Researcher: How does a binder cover a greasy patch of methionine, leucine and isoleucine while also satisfying the charges and exposed backbone along its rim? That is the problem at this largely helical site on a bacterial RNA-binding protein.

The target is MVELEKVLLNLVTPMVEEANSLDVRQMPSLNENEIILYVYAKSEDVARLIGRQGSMASALRQMMSIASRIEDKKITIKFETLTL

The starting three-helix minibinder is PDDAEEILEELLEAVAGFPEGEPVDRDDGYLAFFDRQDEFLALLGRRIRRLRDRLGRRSRRLREVARLFRQYLRAYRRYRRAVRERFRRRRRRR

In silico complex, binder last:
């Protein structure tokens, strides 16, 4: 079993300034064919992870989509700013 | 068909093989990983080319795996470029 939270954490860690504030969680989904992953980071780091016109978010999603073939599920990745 | 599945499994393992843990010098760990990953993907690309030459272009499975490989490679190169740029800016501040 591939630990998707860990894989995504390893991908985003070198891109951020404040790695200690970084958190990746899988959120519950009512759809058994869907995996939802949230990346929490400080505001400037979220902007880095999205990139100009979303280009970095797209690259991260494409790399993670390879793992969806193992799980036979749709993987959705969301980026959220930490409050505080 | 078995060869195409082996290539797909190797590609999936490449995604799972990104560095983990917290080394003392995290940037060097990623840079070393990028060197190994670049070589691995080059070998895998050559293997795909050889299989295509042997099996012809009619193998639907091989075309699908080749498409996934190209998609990953493009995304990986964009990601790698961004990470290297980030590390370079960090060093310049010192």
């Amino acid at each position: 079993m591939v630990e998707l939270e860990k894989v995504l954490l390893n991908l985003v860690t070198p891109m951020v300034e404040e790695a200690n504030s970084l958190d990746v969680r899988q959120m519950p989904s009512l759809n058994e064919n869907e995996i939802i992953l949230y990346v929490y980071a400080k505001s400037e780091d979220v902007a880095r992870l999205i990139g100009r016109q979303g280009s970095m978010a797209s690259a991260l999603r494409q790399m993670m989509s390879i793992a969806s073939r193992i799980e036979d599920k749709k993987i959705t990745i969301k980026f959220e700013t930490l409050t505080l | 068909p078995d060869d195409a599945e082996e290539i797909l499994e190797e590609l999936l393992e490449a995604v799972a093989g990104f560095p983990e843990g917290e080394p003392v010098d995290r940037d060097d760990g990623y840079l070393a990983f990028f060197d190994r990953q670049d070589e691995f993907l080059a070998l895998l690309g050559r293997r795909i080319r050889r299989l295509r030459d042997r099996l012809g272009r009619r193998s639907r499975r091989l075309r699908e795996v080749a498409r996934l490989f190209r998609q990953y490679l493009r995304a990986y190169r964009r990601y790698r470029r961004a990470v290297r740029e980030r590390f370079r800016r960090r060093r310049r501040r010192r």

Modeller: Every structure and every effect on binding described here comes from computation rather than experiment. Each variant is built from, and compared with, the best design so far.

Researcher: What does A16E/Q71R do?

Modeller: Predicted affinity is essentially unchanged. In helix 1, Glu16 reaches target Val2. In helix 3, Arg71 gives up glutamine's contact with target Gln62 and hydrogen bond to Ser65, and sits near the target's like-charged Arg69. Gain and loss may cancel, and neither edit is kept.

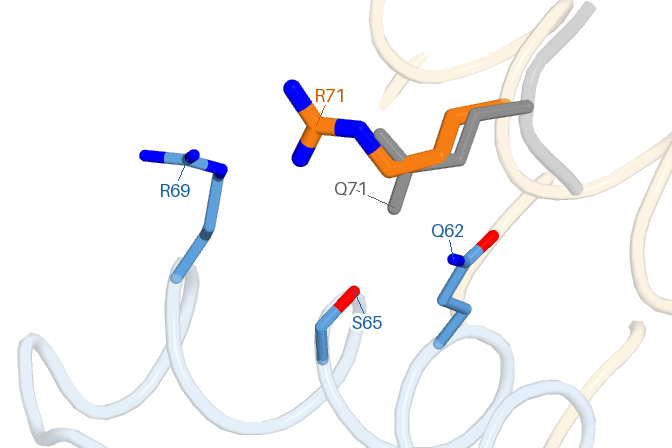
Q71R beside target Gln62, Ser65 and Arg69, with the old side chain gray, the new one orange and target residues blue. Throughout, dashed lines are the polar contacts of just the one model drawn; a bond that most other predictions lack is treated as absent in the text.

Researcher: And E20F/Q71N?

Modeller: That is predicted to be very harmful. It removes the salt bridge from the binder's loop residue Glu20 to target Lys6 and shortens the amide that reaches target Ser65. The variant has no reliable placement, so its new contacts are unknown.

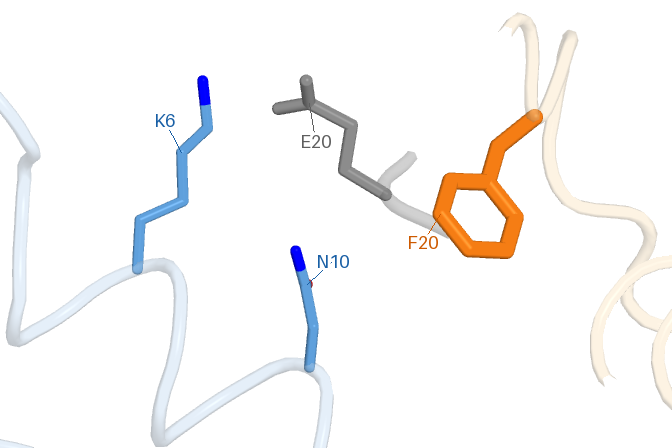
E20F overlaid on the earlier design's pose, near target Lys6 and Asn10.

Researcher: What about L11S/A16Q/R78A/F87M?

Modeller: It is predicted to bind more weakly. Binder Gln16 meets target Val2 and Val7, but Ser11 loses target Ile66, Ala78 gives up close contact with target Ser55 and Ala59, and Met87 leaves target Pro14. The lost packing probably outweighs the gain.

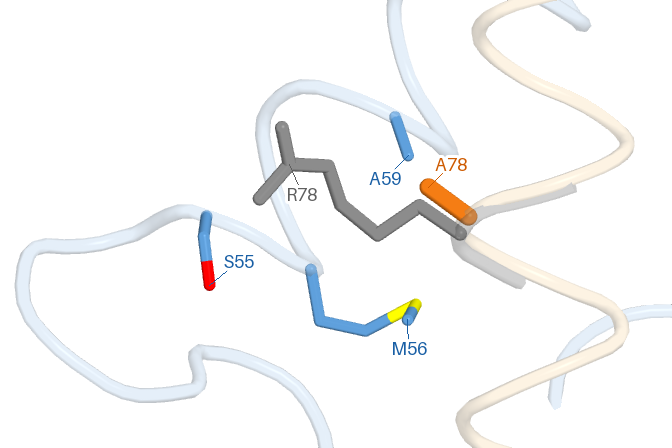
R78A with target Ser55, Met56 and Ala59.

Researcher: How does R86K/R93Q fare, toward the end of helix 3?

Modeller: The pair is predicted to be harmless, though it isn't retained. Lys86 keeps the salt bridge to target Glu17 and stays near target Arg48, but loses the hydrogen bond to the target's Met15 backbone. Binder Arg93's own bridge to that glutamate disappears, apparently at little cost.

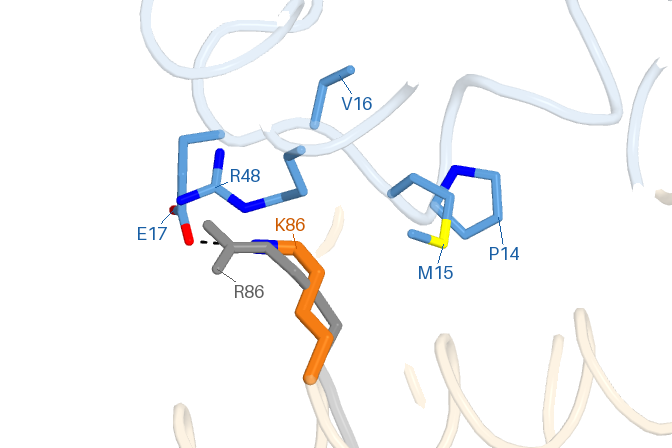
R86K among target Pro14, Met15, Glu17 and Arg48.

Researcher: What happens with E9R/R86Q?

Modeller: Predicted affinity increases, and both edits carry forward. Gln86 keeps the bond to the target's Met15 backbone and hydrogen-bonds to target Glu17 without putting positive charge beside target Arg48. Arg9, in helix 1, grazes target Ile70, and binder Arg90 gains bonds to the target backbone at Pro14 and Val16. Reduced repulsion is a plausible reason, but either edit could contribute.

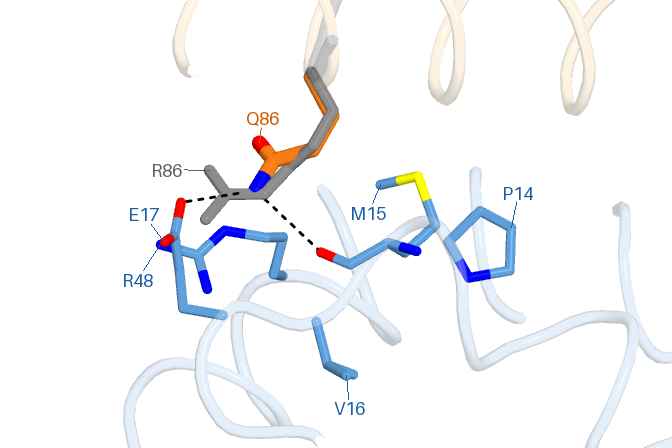
R86Q with target Pro14, Met15, Val16, Glu17 and Arg48.

Researcher: And V15Y/F18Y/Y72N/Y79K?

Modeller: Predicted affinity decreases sharply, and the binder shifts position. Tyr15 gains contacts, but Tyr18 leaves target Leu11 and Met63, and Asn72 loses target Ile66. In helix 3, Lys79 forfeits tyrosine's bond to the target's Leu11 backbone and much of its nonpolar contact. Polar replacements probably suit this greasy center poorly.

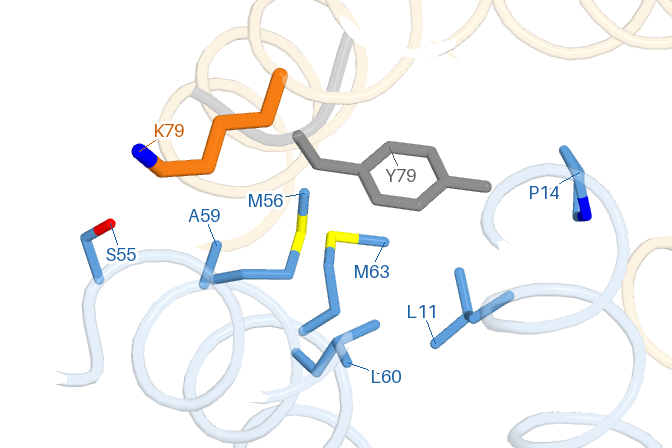
Y79K with target Leu11, Ser55, Met56, Leu60 and Met63.

Researcher: What does R26P/Q86H change?

Modeller: Predicted binding holds steady, so neither is adopted. Pro26, in helix 2, loses arginine's contact with target Thr13. His86 drops the bond to the target's Met15 backbone but still touches that residue and hydrogen-bonds to target Glu17, which may suffice.

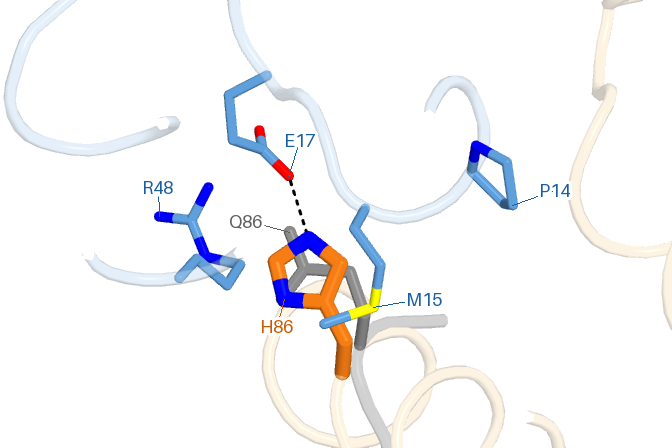
Q86H beside target Pro14, Met15, Glu17 and Arg48.

Researcher: How about E64P/V83H, both in helix 3?

Modeller: This variant is predicted to bind far more weakly. Binder Glu64 normally pairs with target Arg69, and Val83 rests against target Pro14 and Met15. Proline may disrupt the helix and histidine may fit that nonpolar spot badly, but the modelled complex is too uncertain to tell.

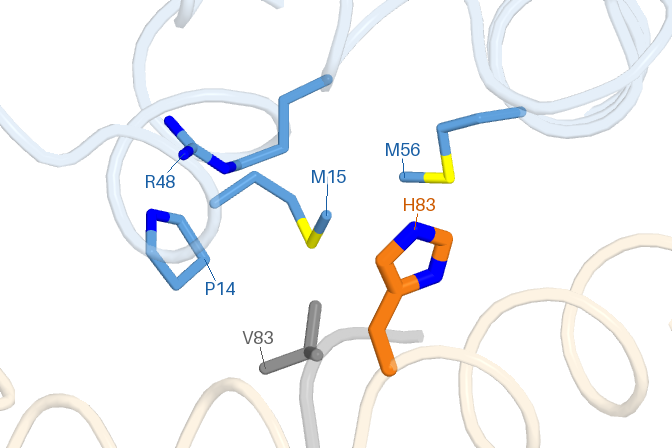
V83H superimposed on the earlier design's pose, with target Pro14, Met15, Arg48 and Met56.

Researcher: And E64K/A82P?

Modeller: It is predicted to be severely harmful, with no dependable binding arrangement. Lys64 reverses the charge facing target Arg69, while Pro82 puts a helix breaker where alanine touches target Met15. Either could be responsible.

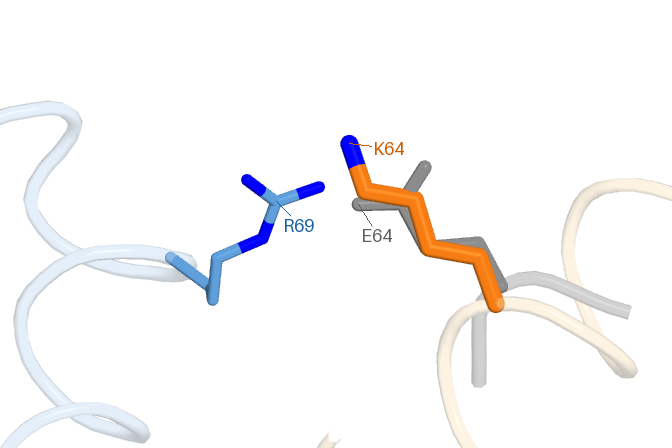
E64K placed on the earlier design's pose, beside target Arg69.

Researcher: What comes of R49E/L68A/Y72F/Q86R?

Modeller: There is a large decrease in predicted affinity. Binder position 49 stays out of contact, and Ala68 and Phe72 keep their predecessors' partners. Arg86 regains its salt bridge to target Glu17 but returns positive charge beside target Arg48. Elsewhere, binder Phe18 loses target Leu11 and Met63. The edited residues' contacts don't explain so large a drop.

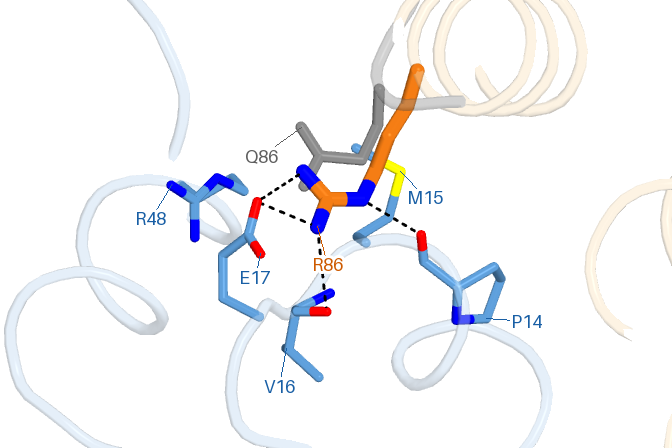
Q86R near target Met15, Glu17 and Arg48.

Researcher: What about V15L/A82L?

Modeller: It is predicted to bind more tightly and becomes the best design so far. In helix 1, Leu15 settles against target Val7, Leu11, Met63 and Met64, which valine only brushes. In helix 3, Leu82 reaches target Ser55 and Met56, whereas alanine meets target Met15. Longer nonpolar side chains seem to fill the space better, though their shares can't be separated.

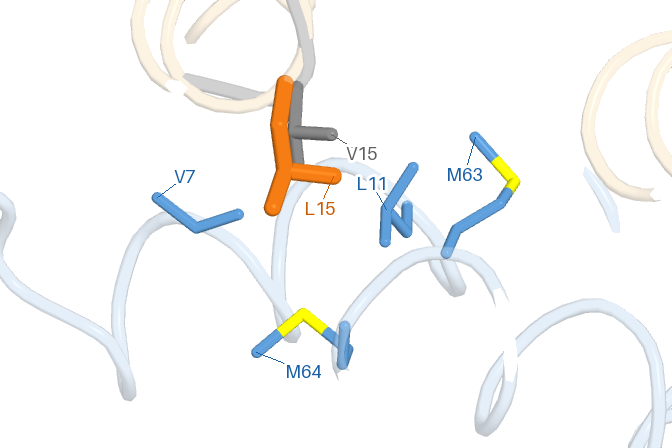
V15L with target Val7, Leu11, Met63 and Met64.

Researcher: And L12A/A75G/R78K/Q86T?

Modeller: The set is predicted to be harmless, but isn't kept. Ala12 retains target Ile70 while losing Val2 and Ala67, Gly75 only skims the surface, and Thr86 touches target Met15 without glutamine's hydrogen bonds. Lys78 may compensate by adding a bond to target Ser58 and contact with Ala59.

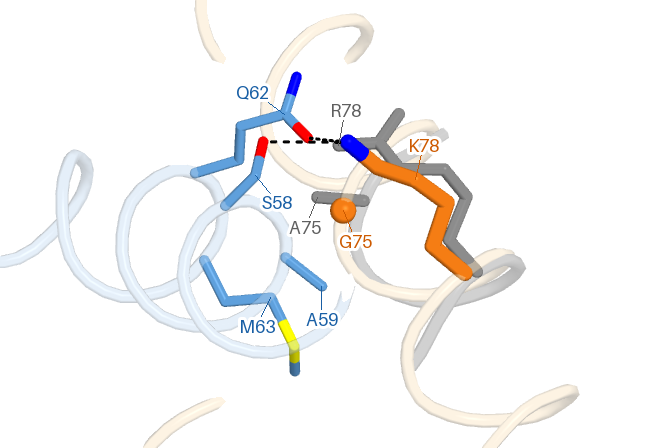
R78K and A75G opposite target Ser58, Ala59, Gln62 and Met63.

Researcher: How does P1S/F18G/Q71R/Y79W do?

Modeller: Together these are predicted to be helpful, and all carry forward. Trp79 preserves the bond to the target's Leu11 backbone and lies against target Leu11, Met56 and Met63, though no longer Leu60. Gly18 gives up phenylalanine's packing, while the binder backbone at Leu15 and Ala16 gains bonds to target Asn10. Binder Ser1 and Arg71 make no lasting contact. The broader ring or a more flexible loop might explain the gain.

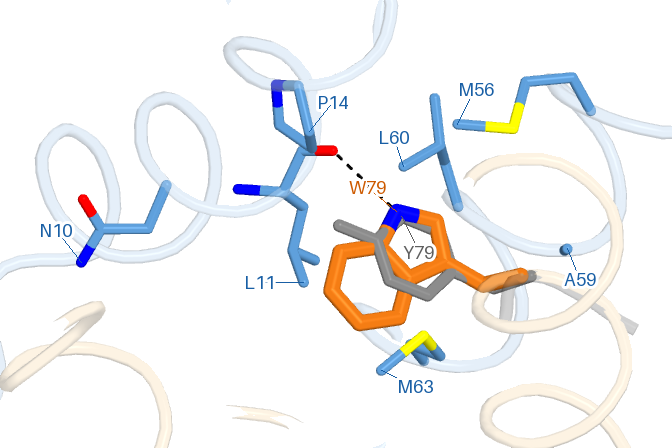
Y79W among target Leu11, Met56, Leu60 and Met63.

Researcher: What does R9M/F87M do?

Modeller: Predicted affinity hardly moves, and the pair is set aside. Met9 keeps arginine's contact with target Ile70 and adds target Val2, perhaps offsetting Met87's loss of target Pro14.

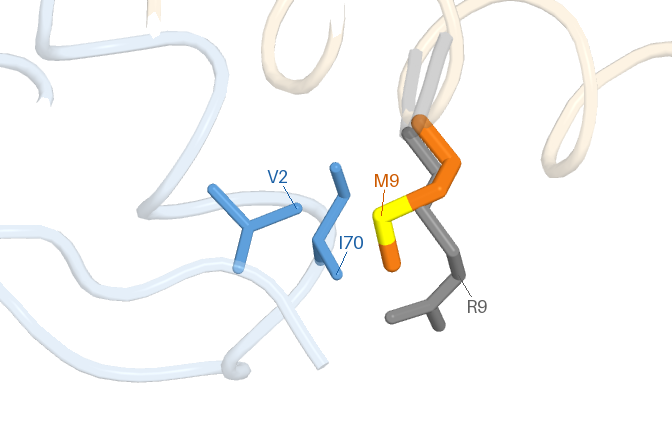
R9M beside target Val2 and Ile70.

Researcher: And R9E/R90N?

Modeller: Predicted affinity decreases. Glu9 loses target Ile70. Near the end of helix 3, Asn90 loses arginine's salt bridge to target Glu17 and its bonds to the target backbone at Pro14 and Val16. Binder Gln86's hydrogen bonds go too. Asparagine is probably too short for this network, although Glu9 may share the blame.

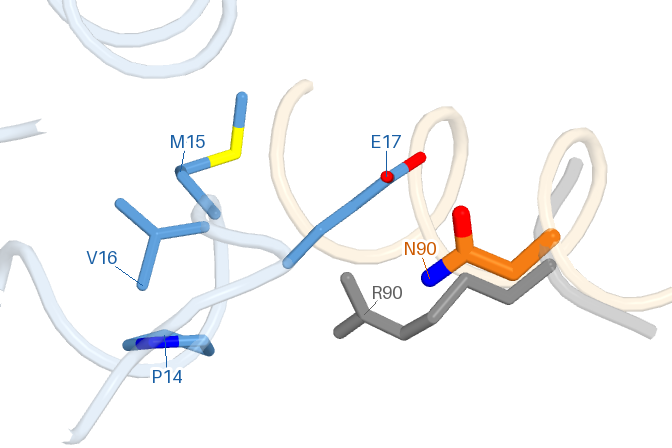
R90N with target Pro14, Met15, Val16 and Glu17.

Researcher: How about E5D/A16E in helix 1?

Modeller: They are predicted to be harmless, and aren't adopted. Asp5 forms a new salt bridge with target Arg69. Glu16 adds contacts with target Val2, Glu3, Lys6 and Val7, but repulsion from that glutamate may offset them.

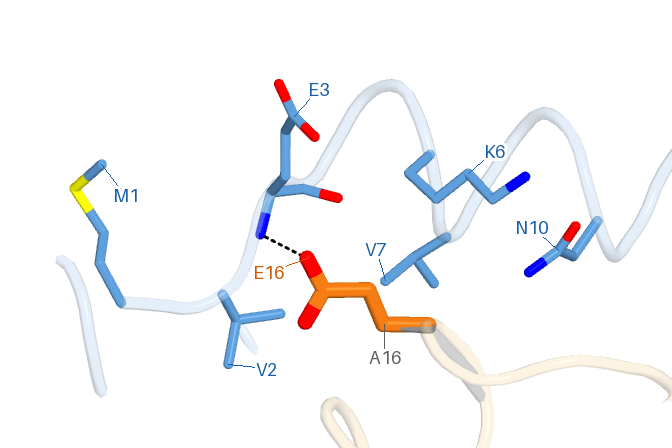
A16E near target Val2, Glu3, Lys6, Val7 and Asn10.

Researcher: What happens with L82A/F87R?

Modeller: The variant is predicted to bind much more weakly. Ala82 keeps target Met56 but loses Ser55, and Arg87 only grazes target Pro14, where phenylalanine sits snugly. Binder Tyr30 also loses its bond to the target's Asn10 backbone. Since Met87 can lose the proline contact without a net penalty, I suspect the smaller residue at 82 or the new charge at 87.

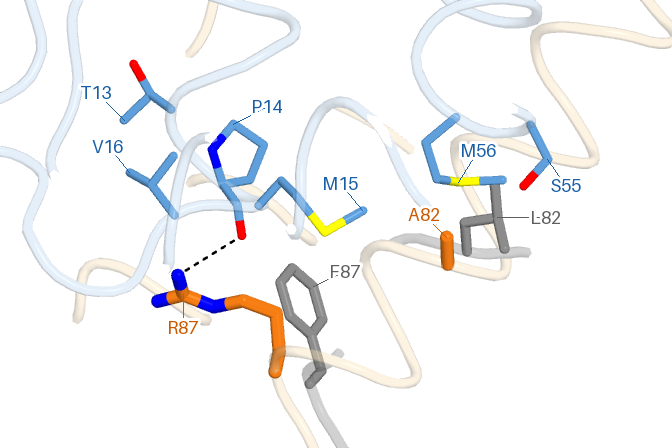
L82A and F87R with target Pro14, Met15, Ser55 and Met56.

Researcher: And E5D/A75G?

Modeller: No real change in binding is predicted, so the best design so far stands. Asp5 again pairs with target Arg69, and Gly75 trades alanine's packing against target Gln62 for a backbone hydrogen bond. Binder Leu15 loses target Leu11 and Met63, possibly cancelling any gain.

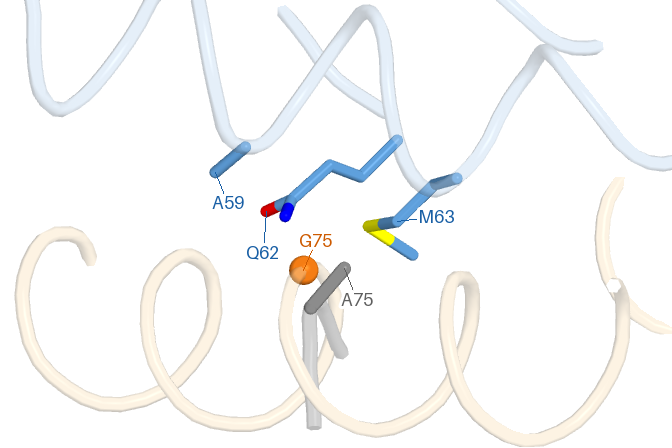
A75G opposite target Ala59, Gln62 and Met63.

Researcher: What about L8M/G17F/R26Q/Y76Q?

Modeller: That combination is predicted to be very harmful. Met8 swaps target Arg69 for Ile66, Phe17 scarcely meets the target, and Gln76 still touches target Met63. Gln26 loses target Thr13 and the bond to the target's Val16 backbone, while binder Leu15 slips off target Leu11 and Met63. Similar losses are tolerated in other variants, so contacts alone don't explain this result.

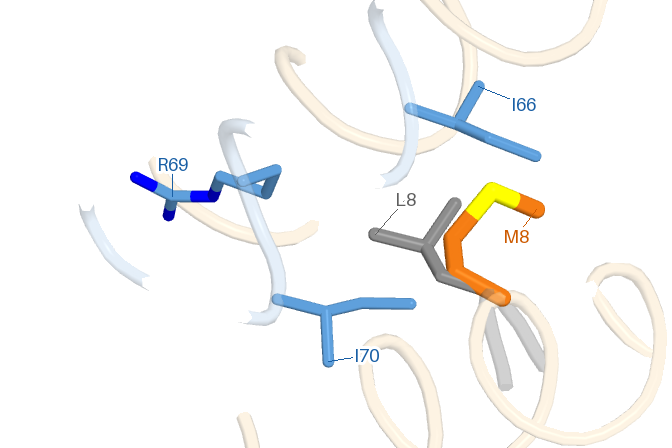
L8M beside target Ile66, Arg69 and Ile70.

Researcher: Which design is best overall?

Modeller: The one carrying P1S/E9R/V15L/F18G/Q71R/Y79W/A82L/R86Q. It is predicted to bind far more tightly than the start, with a confidently modelled interface.

Its sequence is SDDAEEILRELLEALAGGPEGEPVDRDDGYLAFFDRQDEFLALLGRRIRRLRDRLGRRSRRLREVARLFRRYLRAYRRWRRLVREQFRRRRRRR

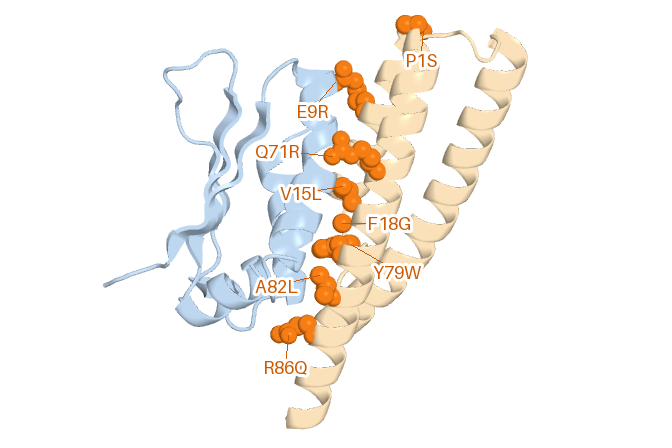
The final complex, with the target pale blue, the binder pale orange and side chains that differ from the start as orange spheres.

Researcher: So what does this target want from a binder?

Modeller: The predictions favor substantial nonpolar side chains across the center. Binder Leu12, Leu15, Tyr72 and Leu82 cover a target surface that includes Leu11, Met56, Met63 and Ile66. Binder position 79 suits an aromatic ring that can also donate a hydrogen bond to the target backbone, and Val83 covers target Pro14 and Met15.

At the rim, they favor hydrogen bonds to target Asn10 and a long, positive Arg90 reaching target Glu17 and the nearby backbone. Binder position 86 seems best uncharged and polar, given target Arg48 next door. They disfavor variants that put proline in helix 3, make the central aromatics small and polar or charged, or shorten Leu82 or Arg90, and an extra peripheral salt bridge brings no evident gain. Because every variant combines edits, each preference for a single position remains an inference.